# Nanobody substitutions at the surface of toxin Doc

The target is toxin Doc from Actinomycetes: MHYLTLPQLLNLAERLGAAEVRDYGLLDSALARPQSSVFGQDAYPDVWQKAAALMESLARNHALVDGNKRLSWYATWVFLHLNGHPLDADFDVDEAEAFVLDVCQGALDVPKIAAQLPRFAR

The starting nanobody, numbered sequentially along its chain: EVQLVESGGGLVQAGGSLRLSCAASGFTISNLDATWYRQAPGKEREWVAAILFIDLLVYADSVKGRFTISRDNSKNTVYLQMNSLKPEDTAVYYCNVQTQGLGVPRINYWGQGTQVTVSS

Here is the predicted structure of the unmutated complex.
């Protein structure tokens, strides 16, 4: 399992034009969440649940002044790509925008996000 | 005016090397994700290697250690260096460049493909 680092995430935010960080600790927390454990067991046992936890945290914890939605989408797919699940070259952009908006608004929990992410993979 | 053109394919013996080029004109590739795909006869198209716009390199397991993707922004070109070629690598290789599509204008361009044939 390959995880994003804080330098990689900051580079991604900068390249997205979203480099104004309100709280670096919230970025670090979002990056740590996929690796968290509960009672000694992996809290997110598969790659899709790990990706969903990352996405939810970035979309909702407001670590950036602006661009949290864009960062949540791009960082999630960088993570998935590192773990052998690239974004489909022909993914439906309108469906992806609706999905990310639902994540940002708290309409989807981690299990539901994890169930939906494979729709956009090849 | 917008073009994405692959070149460098051909016939090579197993164990040999080829370097594919994907040259862009009419737009700039430096902030796009670039991906090489391949499709063998009777099979689905599969991804091979990508260079993400943050300059992160990703490889499919079947090519790790043998293929190297790179980008030369001064030439607006993406490369795939293919070493230790095997007959299983025989396919049409396609270059794709895209934005991942949210919050920016959508770019998704494909080249025409270049044939790679590896003889045993």
């Amino acid at each position: 399992m390959h995880y994003l680092t804080l330098p990689q995430l900051l580079n991604l935010a900068e390249r997205l034009g979203a480099a104004e960080v309100r709280d670096y600790g919230l970025l670090d927390s979002a990056l740590a969440r996929p690796q968290s454990s509960v009672f000694g067991q992996d809290a997110y046992p598969d790659v899709w649940q790990k990706a969903a936890a990352l996405m939810e945290s970035l979309a909702r914890n407001h670590a950036l002044v602006d661009g949290n939605k864009r960062l949540s989408w791009y960082a999630t797919w960088v993570f998935l790509h590192l773990n052998g699940h690239p974004l489909d070259a022909d993914f439906d952009v309108d469906e992806a925008e609706a999905f990310v908006l639902d994540v940002c608004q708290g309409a989807l929990d981690v299990p539901k996000i994890a169930a939906q992410l494979p729709r956009f993979a090849r | 005016e917008v073009q994405l053109v692959e070149s460098g394919g051909g016939l090579v013996q197993a164990g040999g090397s080829l370097r594919l080029s994907c040259a862009a004109s009419g737009f700039t590739i430096s902030n796009l994700d670039a991906t090489w795909y391949r499709q063998a006869p009777g099979k689905e198209r599969e991804w091979v290697a990508a260079i993400l716009f943050i300059d992160l390199l990703v490889y499919a397991d079947s090519v790790k250690g043998r293929f190297t993707i790179s980008r030369d922004n001064s030439k607006n070109t993406v490369y795939l260096q293919m070493n230790s070629l095997k007959p299983e690598d025989t396919a049409v290789y396609y270059c794709n460049v895209q934005t991942q599509g949210l919050g920016v204008p959508r770019i998704n361009y494909w080249g025409q493909g270049t044939q790679v044939t590896v003889s045993s």

All structures and outcomes here come from computation, not from measurement.

## CDR2 and the tip of CDR3

The first design combines I54N and L102R. In the nanobody, Ile54 packs on target Leu12, Arg15 and Val78, and Leu102 on target Trp73, Ala96 and Val100. The pair is predicted to diminish binding severely, and the starting sequence remains the parent. No reliable pose emerges. Putting polar groups into two largely hydrophobic contacts may be the cause, but their effects cannot be separated.

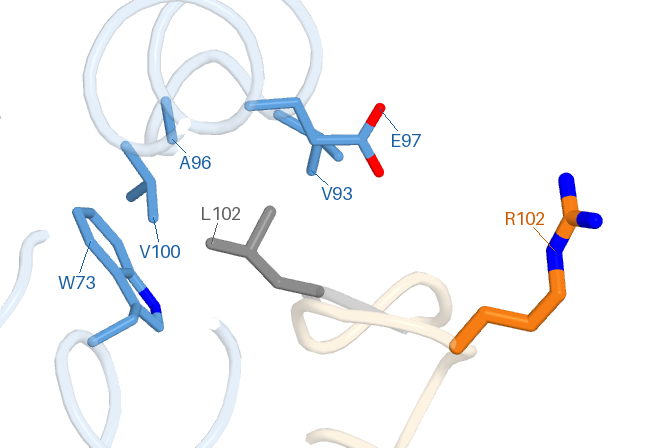
L102R laid onto the parent's pose near Trp73, Ala96 and Val100, with the old side chain gray, the new one orange and target residues blue. Only one of the repeated predictions is pictured each time, with dashes for its possible hydrogen bonds; the text goes by what most predictions agree on, which may be fewer bonds.

Next, L102Y replaces that same leucine, while V104W enlarges a valine that only grazes target Tyr74. Computed binding goes down. Tyr102 lies against the target's Trp73, Glu97 and Val100, and Trp104 reaches its Leu16 and Arg70. Both rings find partners, but accommodating them may shift the binder, whose Ile54 leaves target Arg15.

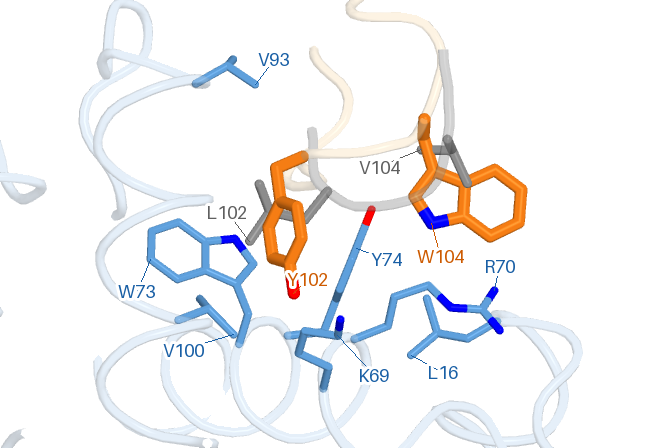
L102Y and V104W with target Leu16, Arg70, Trp73 and Val100.

F53R comes with G101F. Phe53 contacts target Leu12, Arg15, Leu16 and Tyr74, and the Gly101 backbone hydrogen-bonds to that tyrosine. This design is predicted to be strongly deleterious. Phe101 packs widely, including on target Trp73, Tyr74 and Phe91, but Arg53 holds no stable contact. A positive charge may be unwelcome beside target Arg15, though losing the flexible glycine could also matter.

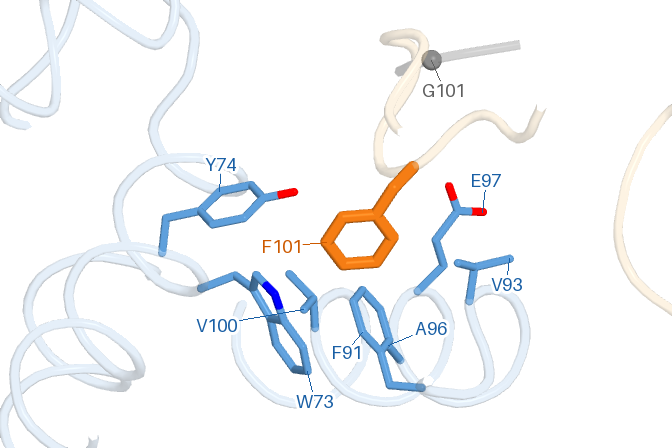
G101F, with the parent laid onto the new pose, near target Trp73, Tyr74 and Phe91.

D55G and L102G remove two side chains: the aspartate that forms a salt bridge with target Arg15, and the leucine on target Trp73. Computed binding falls sharply. Gly55 has no lasting partner, and Gly102 merely brushes target Trp73 and Phe91. Lost charge pairing, lost packing and looser loops could all contribute.

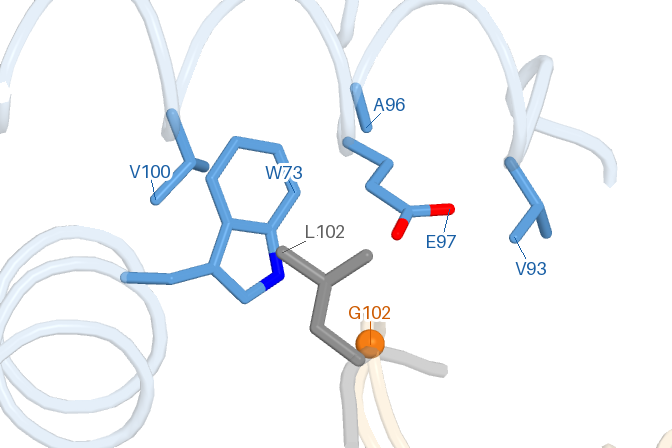
L102G beside target Trp73, Ala96 and Val100.

## Around the target's Arg15 and His81

D55T alters the salt-bridging aspartate alone. It is predicted to diminish binding. Thr55 hardly reaches target Asn11, and the binder's Asn31 also loses its hydrogen bond to target Arg15. The negative charge probably helps organize the contacts around that arginine.

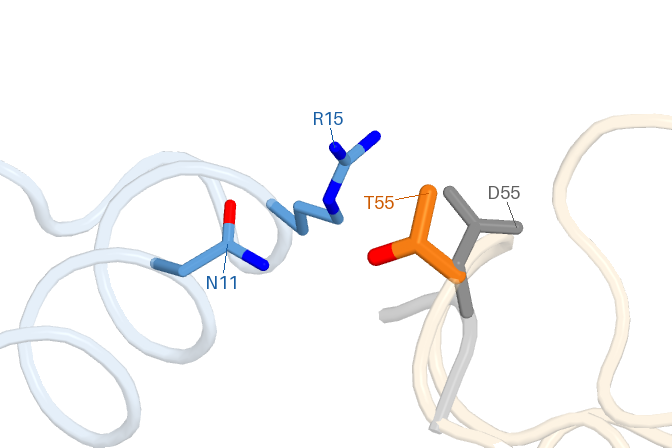
D55T with target Asn11 and Arg15.

The following design pairs F53I, at the phenylalanine beside target Arg15, with Q98M, at a glutamine resting on target Ala89. Computed binding goes up, and this becomes the parent. Ile53 keeps the phenylalanine's partners except Leu16, including a backbone hydrogen bond to Arg15, while Met98 adds target Leu87. Methionine plausibly suits that nonpolar patch, although neither substitution is tested alone. The Asp55 salt bridge disappears here, so it is not indispensable in every setting.

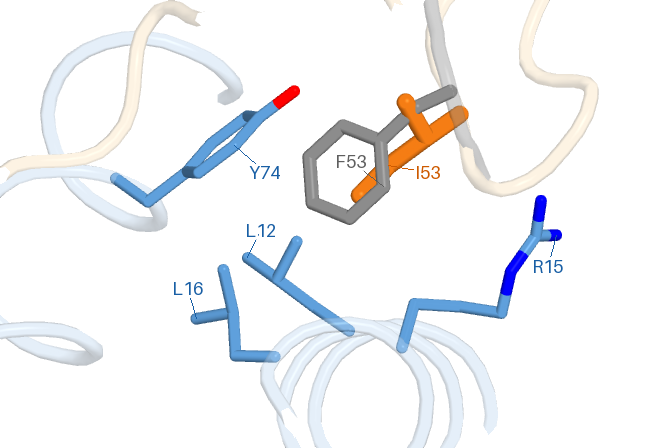
F53I with target Leu12, Arg15, Leu16 and Tyr74.

L52F enlarges a leucine that now packs on target Val78 and His81. The substitution is predicted to be neutral and is not kept. Phe52 touches the same two residues, suggesting room for a ring but little to gain from one.

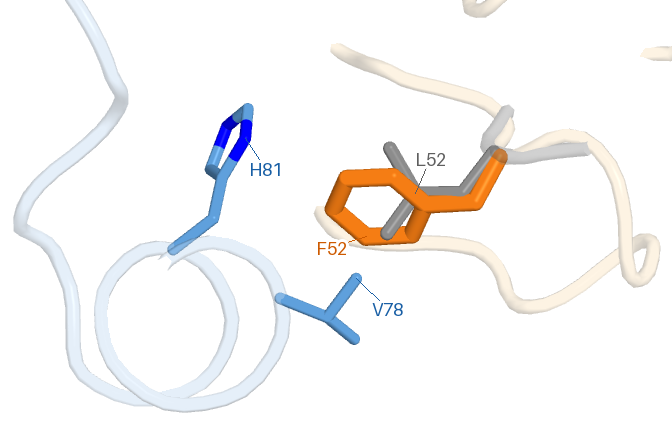
L52F against target Val78 and His81.

In CDR1, D33Y replaces an aspartate hydrogen-bonded to target Tyr74. The change is predicted to be deleterious. Tyr33 instead packs on and hydrogen-bonds to target His81. The Asp55 salt bridge returns, but binder Ser30 and Leu102 lose contacts with target Arg15 and Phe91, respectively. The bulky ring may reseat the loops less favorably.

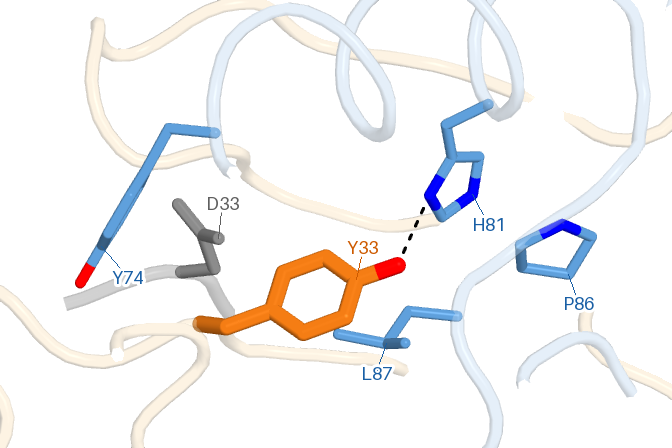
D33Y with target Tyr74, His81, Pro86 and Leu87.

I54H is tried with N108Y. Ile54 currently sits on target Asn11 and Leu12, while Asn108 hydrogen-bonds to target Asp90 and the Ala89 backbone. Computed binding drops steeply. With no dependable pose, contacts cannot explain the result, though either ring might crowd a site fitted to a smaller residue.

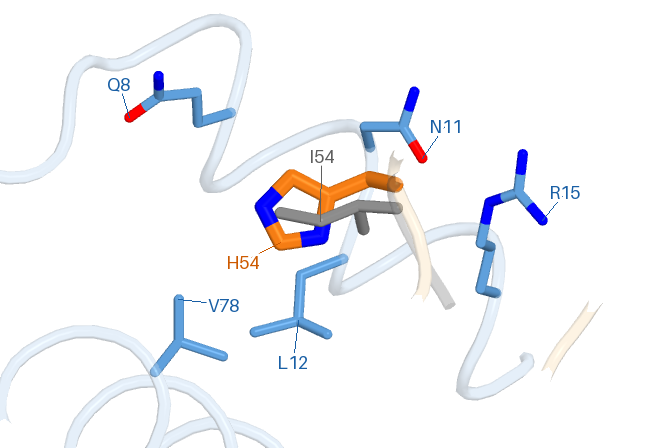
I54H near target Gln8, Asn11, Leu12 and Arg15.

## The Ala89–Val93 stretch and the Arg15 helix

R106S shortens an arginine that hydrogen-bonds to the target's Ala89 backbone and packs on its Phe91 and Val93. Computed binding is essentially unchanged, and the parent stays. Ser106 only skims Val93, and binder Asn108 lets go of target Asp90. The arginine's contacts evidently add little, perhaps because ordering a long, flexible side chain has its own cost.

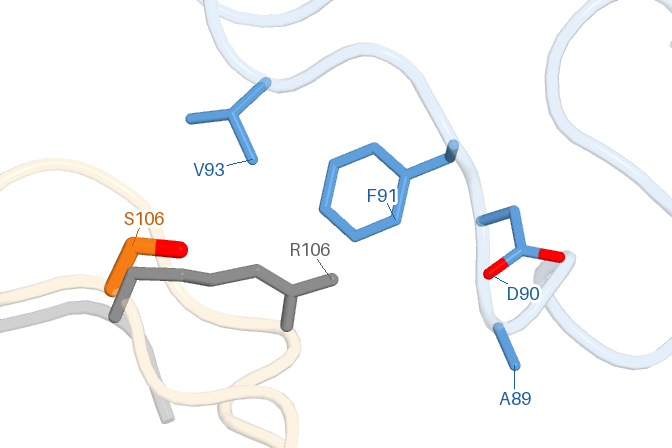
R106S with target Ala89, Asp90, Phe91 and Val93.

R106G removes that side chain entirely, alongside G101L at a glycine now in only faint contact with target Trp73 and Tyr74. Together they are predicted to diminish binding. Leu101 packs on target Leu16 and Tyr74, while Gly106 makes no persistent contact. Since serine is tolerated at 106, the cost may lie in the backbone, with one glycine lost and another introduced.

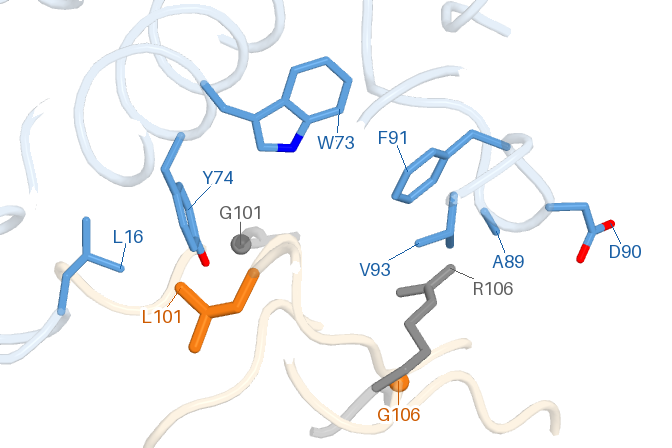
G101L and R106G with target Leu16, Tyr74, Ala89 and Phe91.

I54T puts a smaller, more polar residue in place of the isoleucine on target Asn11 and Leu12. The effect is predicted to be neutral, so isoleucine is retained. Thr54 preserves both contacts. Threonine shares isoleucine's branching next to the backbone, which asparagine and histidine lack, so shape may matter here, although those two appear only in pairs.

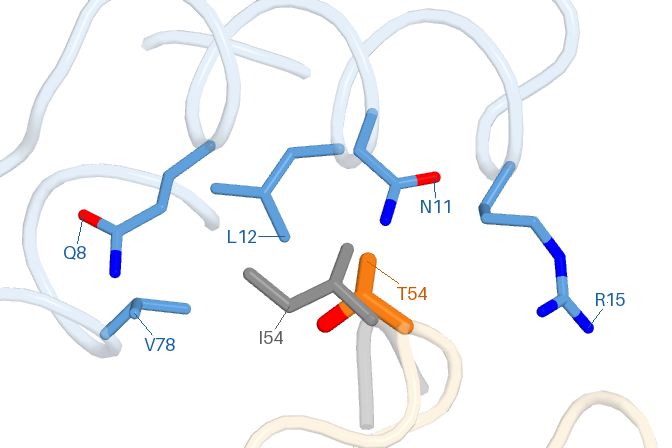
I54T with target Gln8, Asn11, Leu12 and Arg15.

N31E and R106E introduce two acids, replacing the asparagine hydrogen-bonded to target Arg15 and the arginine along target Ala89, Phe91 and Val93. Computed binding goes down. Glu31 forms a salt bridge with Arg15, but Glu106 retains only Val93. A negative charge near target Asp90 may be unfavorable, or the new salt bridge may not repay the cost of shedding water.

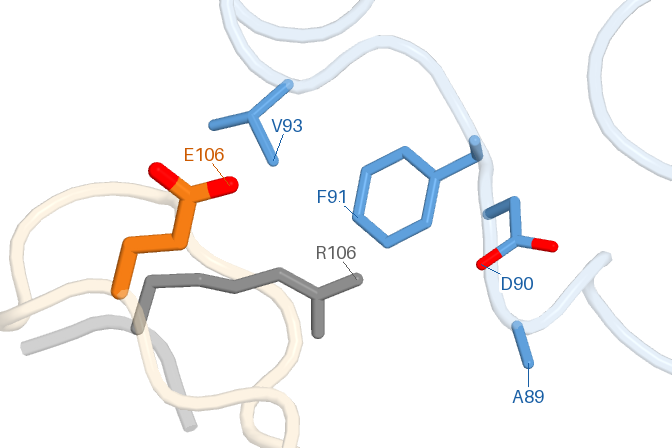
R106E beside target Ala89, Asp90, Phe91 and Val93.

## CDR3 along the Lys69–Trp77 helix

T99N changes a threonine that scarcely touches target Phe91. It is predicted to boost binding and is carried forward. Asn99 itself only grazes target Tyr74, but neighboring Gln100 now packs on target Trp73 and hydrogen-bonds to it through the side chain instead of the backbone. Binder Asp55 also regains target Arg15. The benefit is probably indirect, through the shape of CDR3.

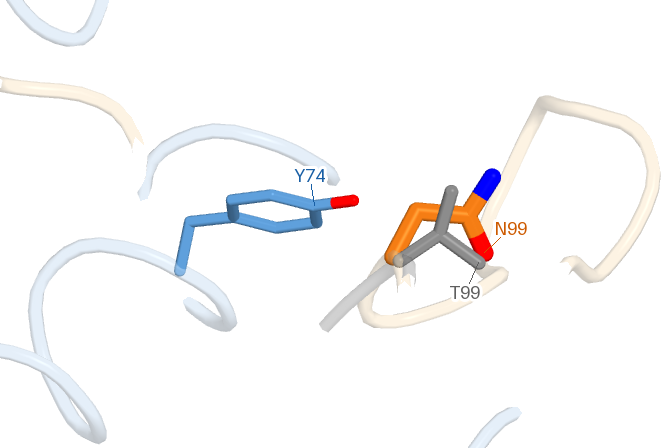
T99N near target Tyr74.

Q100L is then combined with G103E. Gln100 packs on target Trp73, Tyr74 and Leu87 and hydrogen-bonds to the first two, while Gly103 lies at the fringe of target Arg70 and Glu97. The pair is predicted to be beneficial and becomes the parent. Leu100 keeps all three packing partners, adds target Trp77, and hydrogen-bonds through its backbone to Trp73 and Tyr74. Glu103 forms a salt bridge with target Lys69, and binder Leu102 and Val104 gain contacts with target Arg70. Leucine suits an aromatic cluster and glutamate complements lysine, so either or both could be responsible.

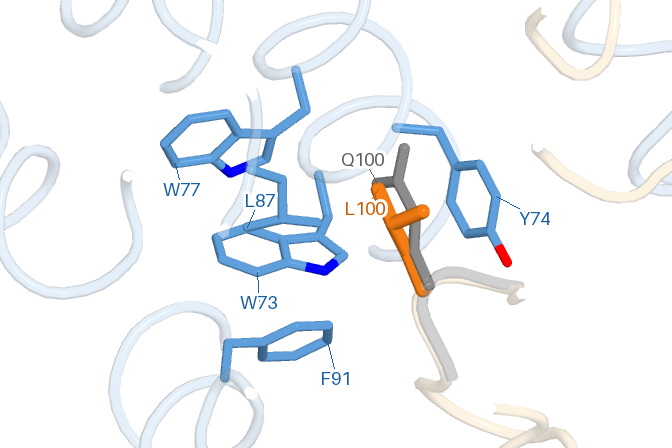
Q100L among target Trp73, Tyr74, Trp77, Leu87 and Phe91.

E103L replaces the glutamate paired with target Lys69, and N108H the asparagine bonded to target Ala89 and Asp90. This combination is predicted to diminish binding and is set aside. Leu103 packs on target Lys69, Glu97, Val100 and Leu101, but His108 makes only glancing contact, and binder Leu100 loses both backbone hydrogen bonds. The added packing apparently cannot replace these polar interactions.

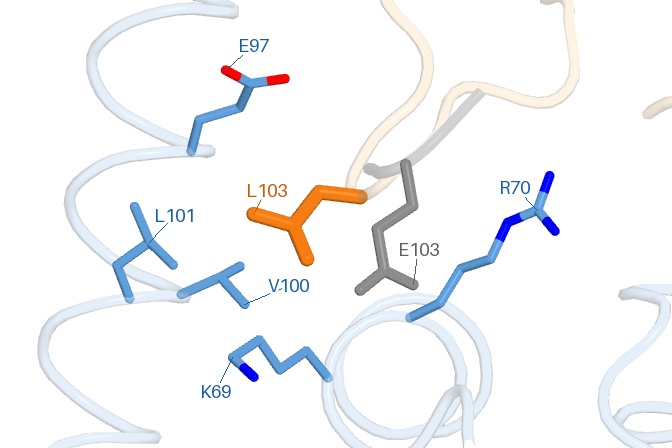
E103L, with the parent laid onto the new pose, near target Lys69, Glu97, Val100 and Leu101.

## The interface as a whole

The best design carries F53I, Q98M, T99N, Q100L and G103E. It has a confidently modelled interface and is predicted to bind far better than the starting nanobody.

Its sequence: EVQLVESGGGLVQAGGSLRLSCAASGFTISNLDATWYRQAPGKEREWVAAILIIDLLVYADSVKGRFTISRDNSKNTVYLQMNSLKPEDTAVYYCNVMNLGLEVPRINYWGQGTQVTVSS

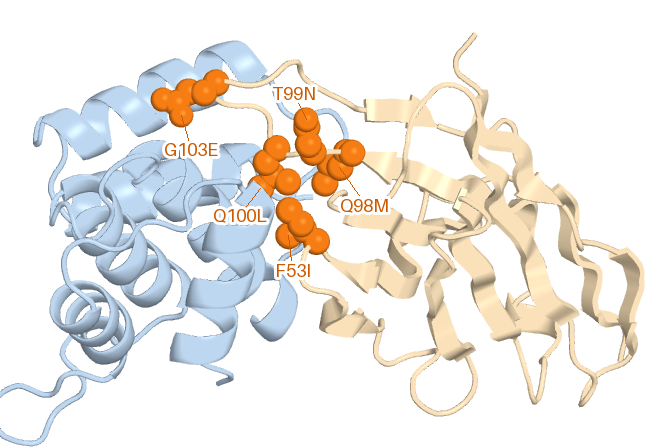
The final complex, with the target pale blue, the nanobody pale orange and substituted side chains as orange spheres.

The predictions favor a nonpolar CDR3 core bordered by matched polar groups. Binder Met98 covers target Leu87 and Ala89, Leu100 sits among the target's Trp73, Tyr74 and Trp77, and Leu102 rests on its Trp73 and Val100. Asparagine at 99 seems to support this loop. At the edges, the favored design pairs Glu103 with target Lys69 and uses Asn108 to hydrogen-bond to target Ala89 and Asp90.

Around target Arg15, the predictions favor aspartate at binder position 55, a hydrophobic residue at 53 and a compact, branched one at 54. Position 52 accepts leucine or phenylalanine, and 106 arginine or serine.

They disfavor threonine at 55 and tyrosine at 33. On the weaker evidence of paired substitutions, they also argue against arginine at 53, replacing Gly101 or Leu102, and rings at 54 or 108, even when a new side chain touches more of the target.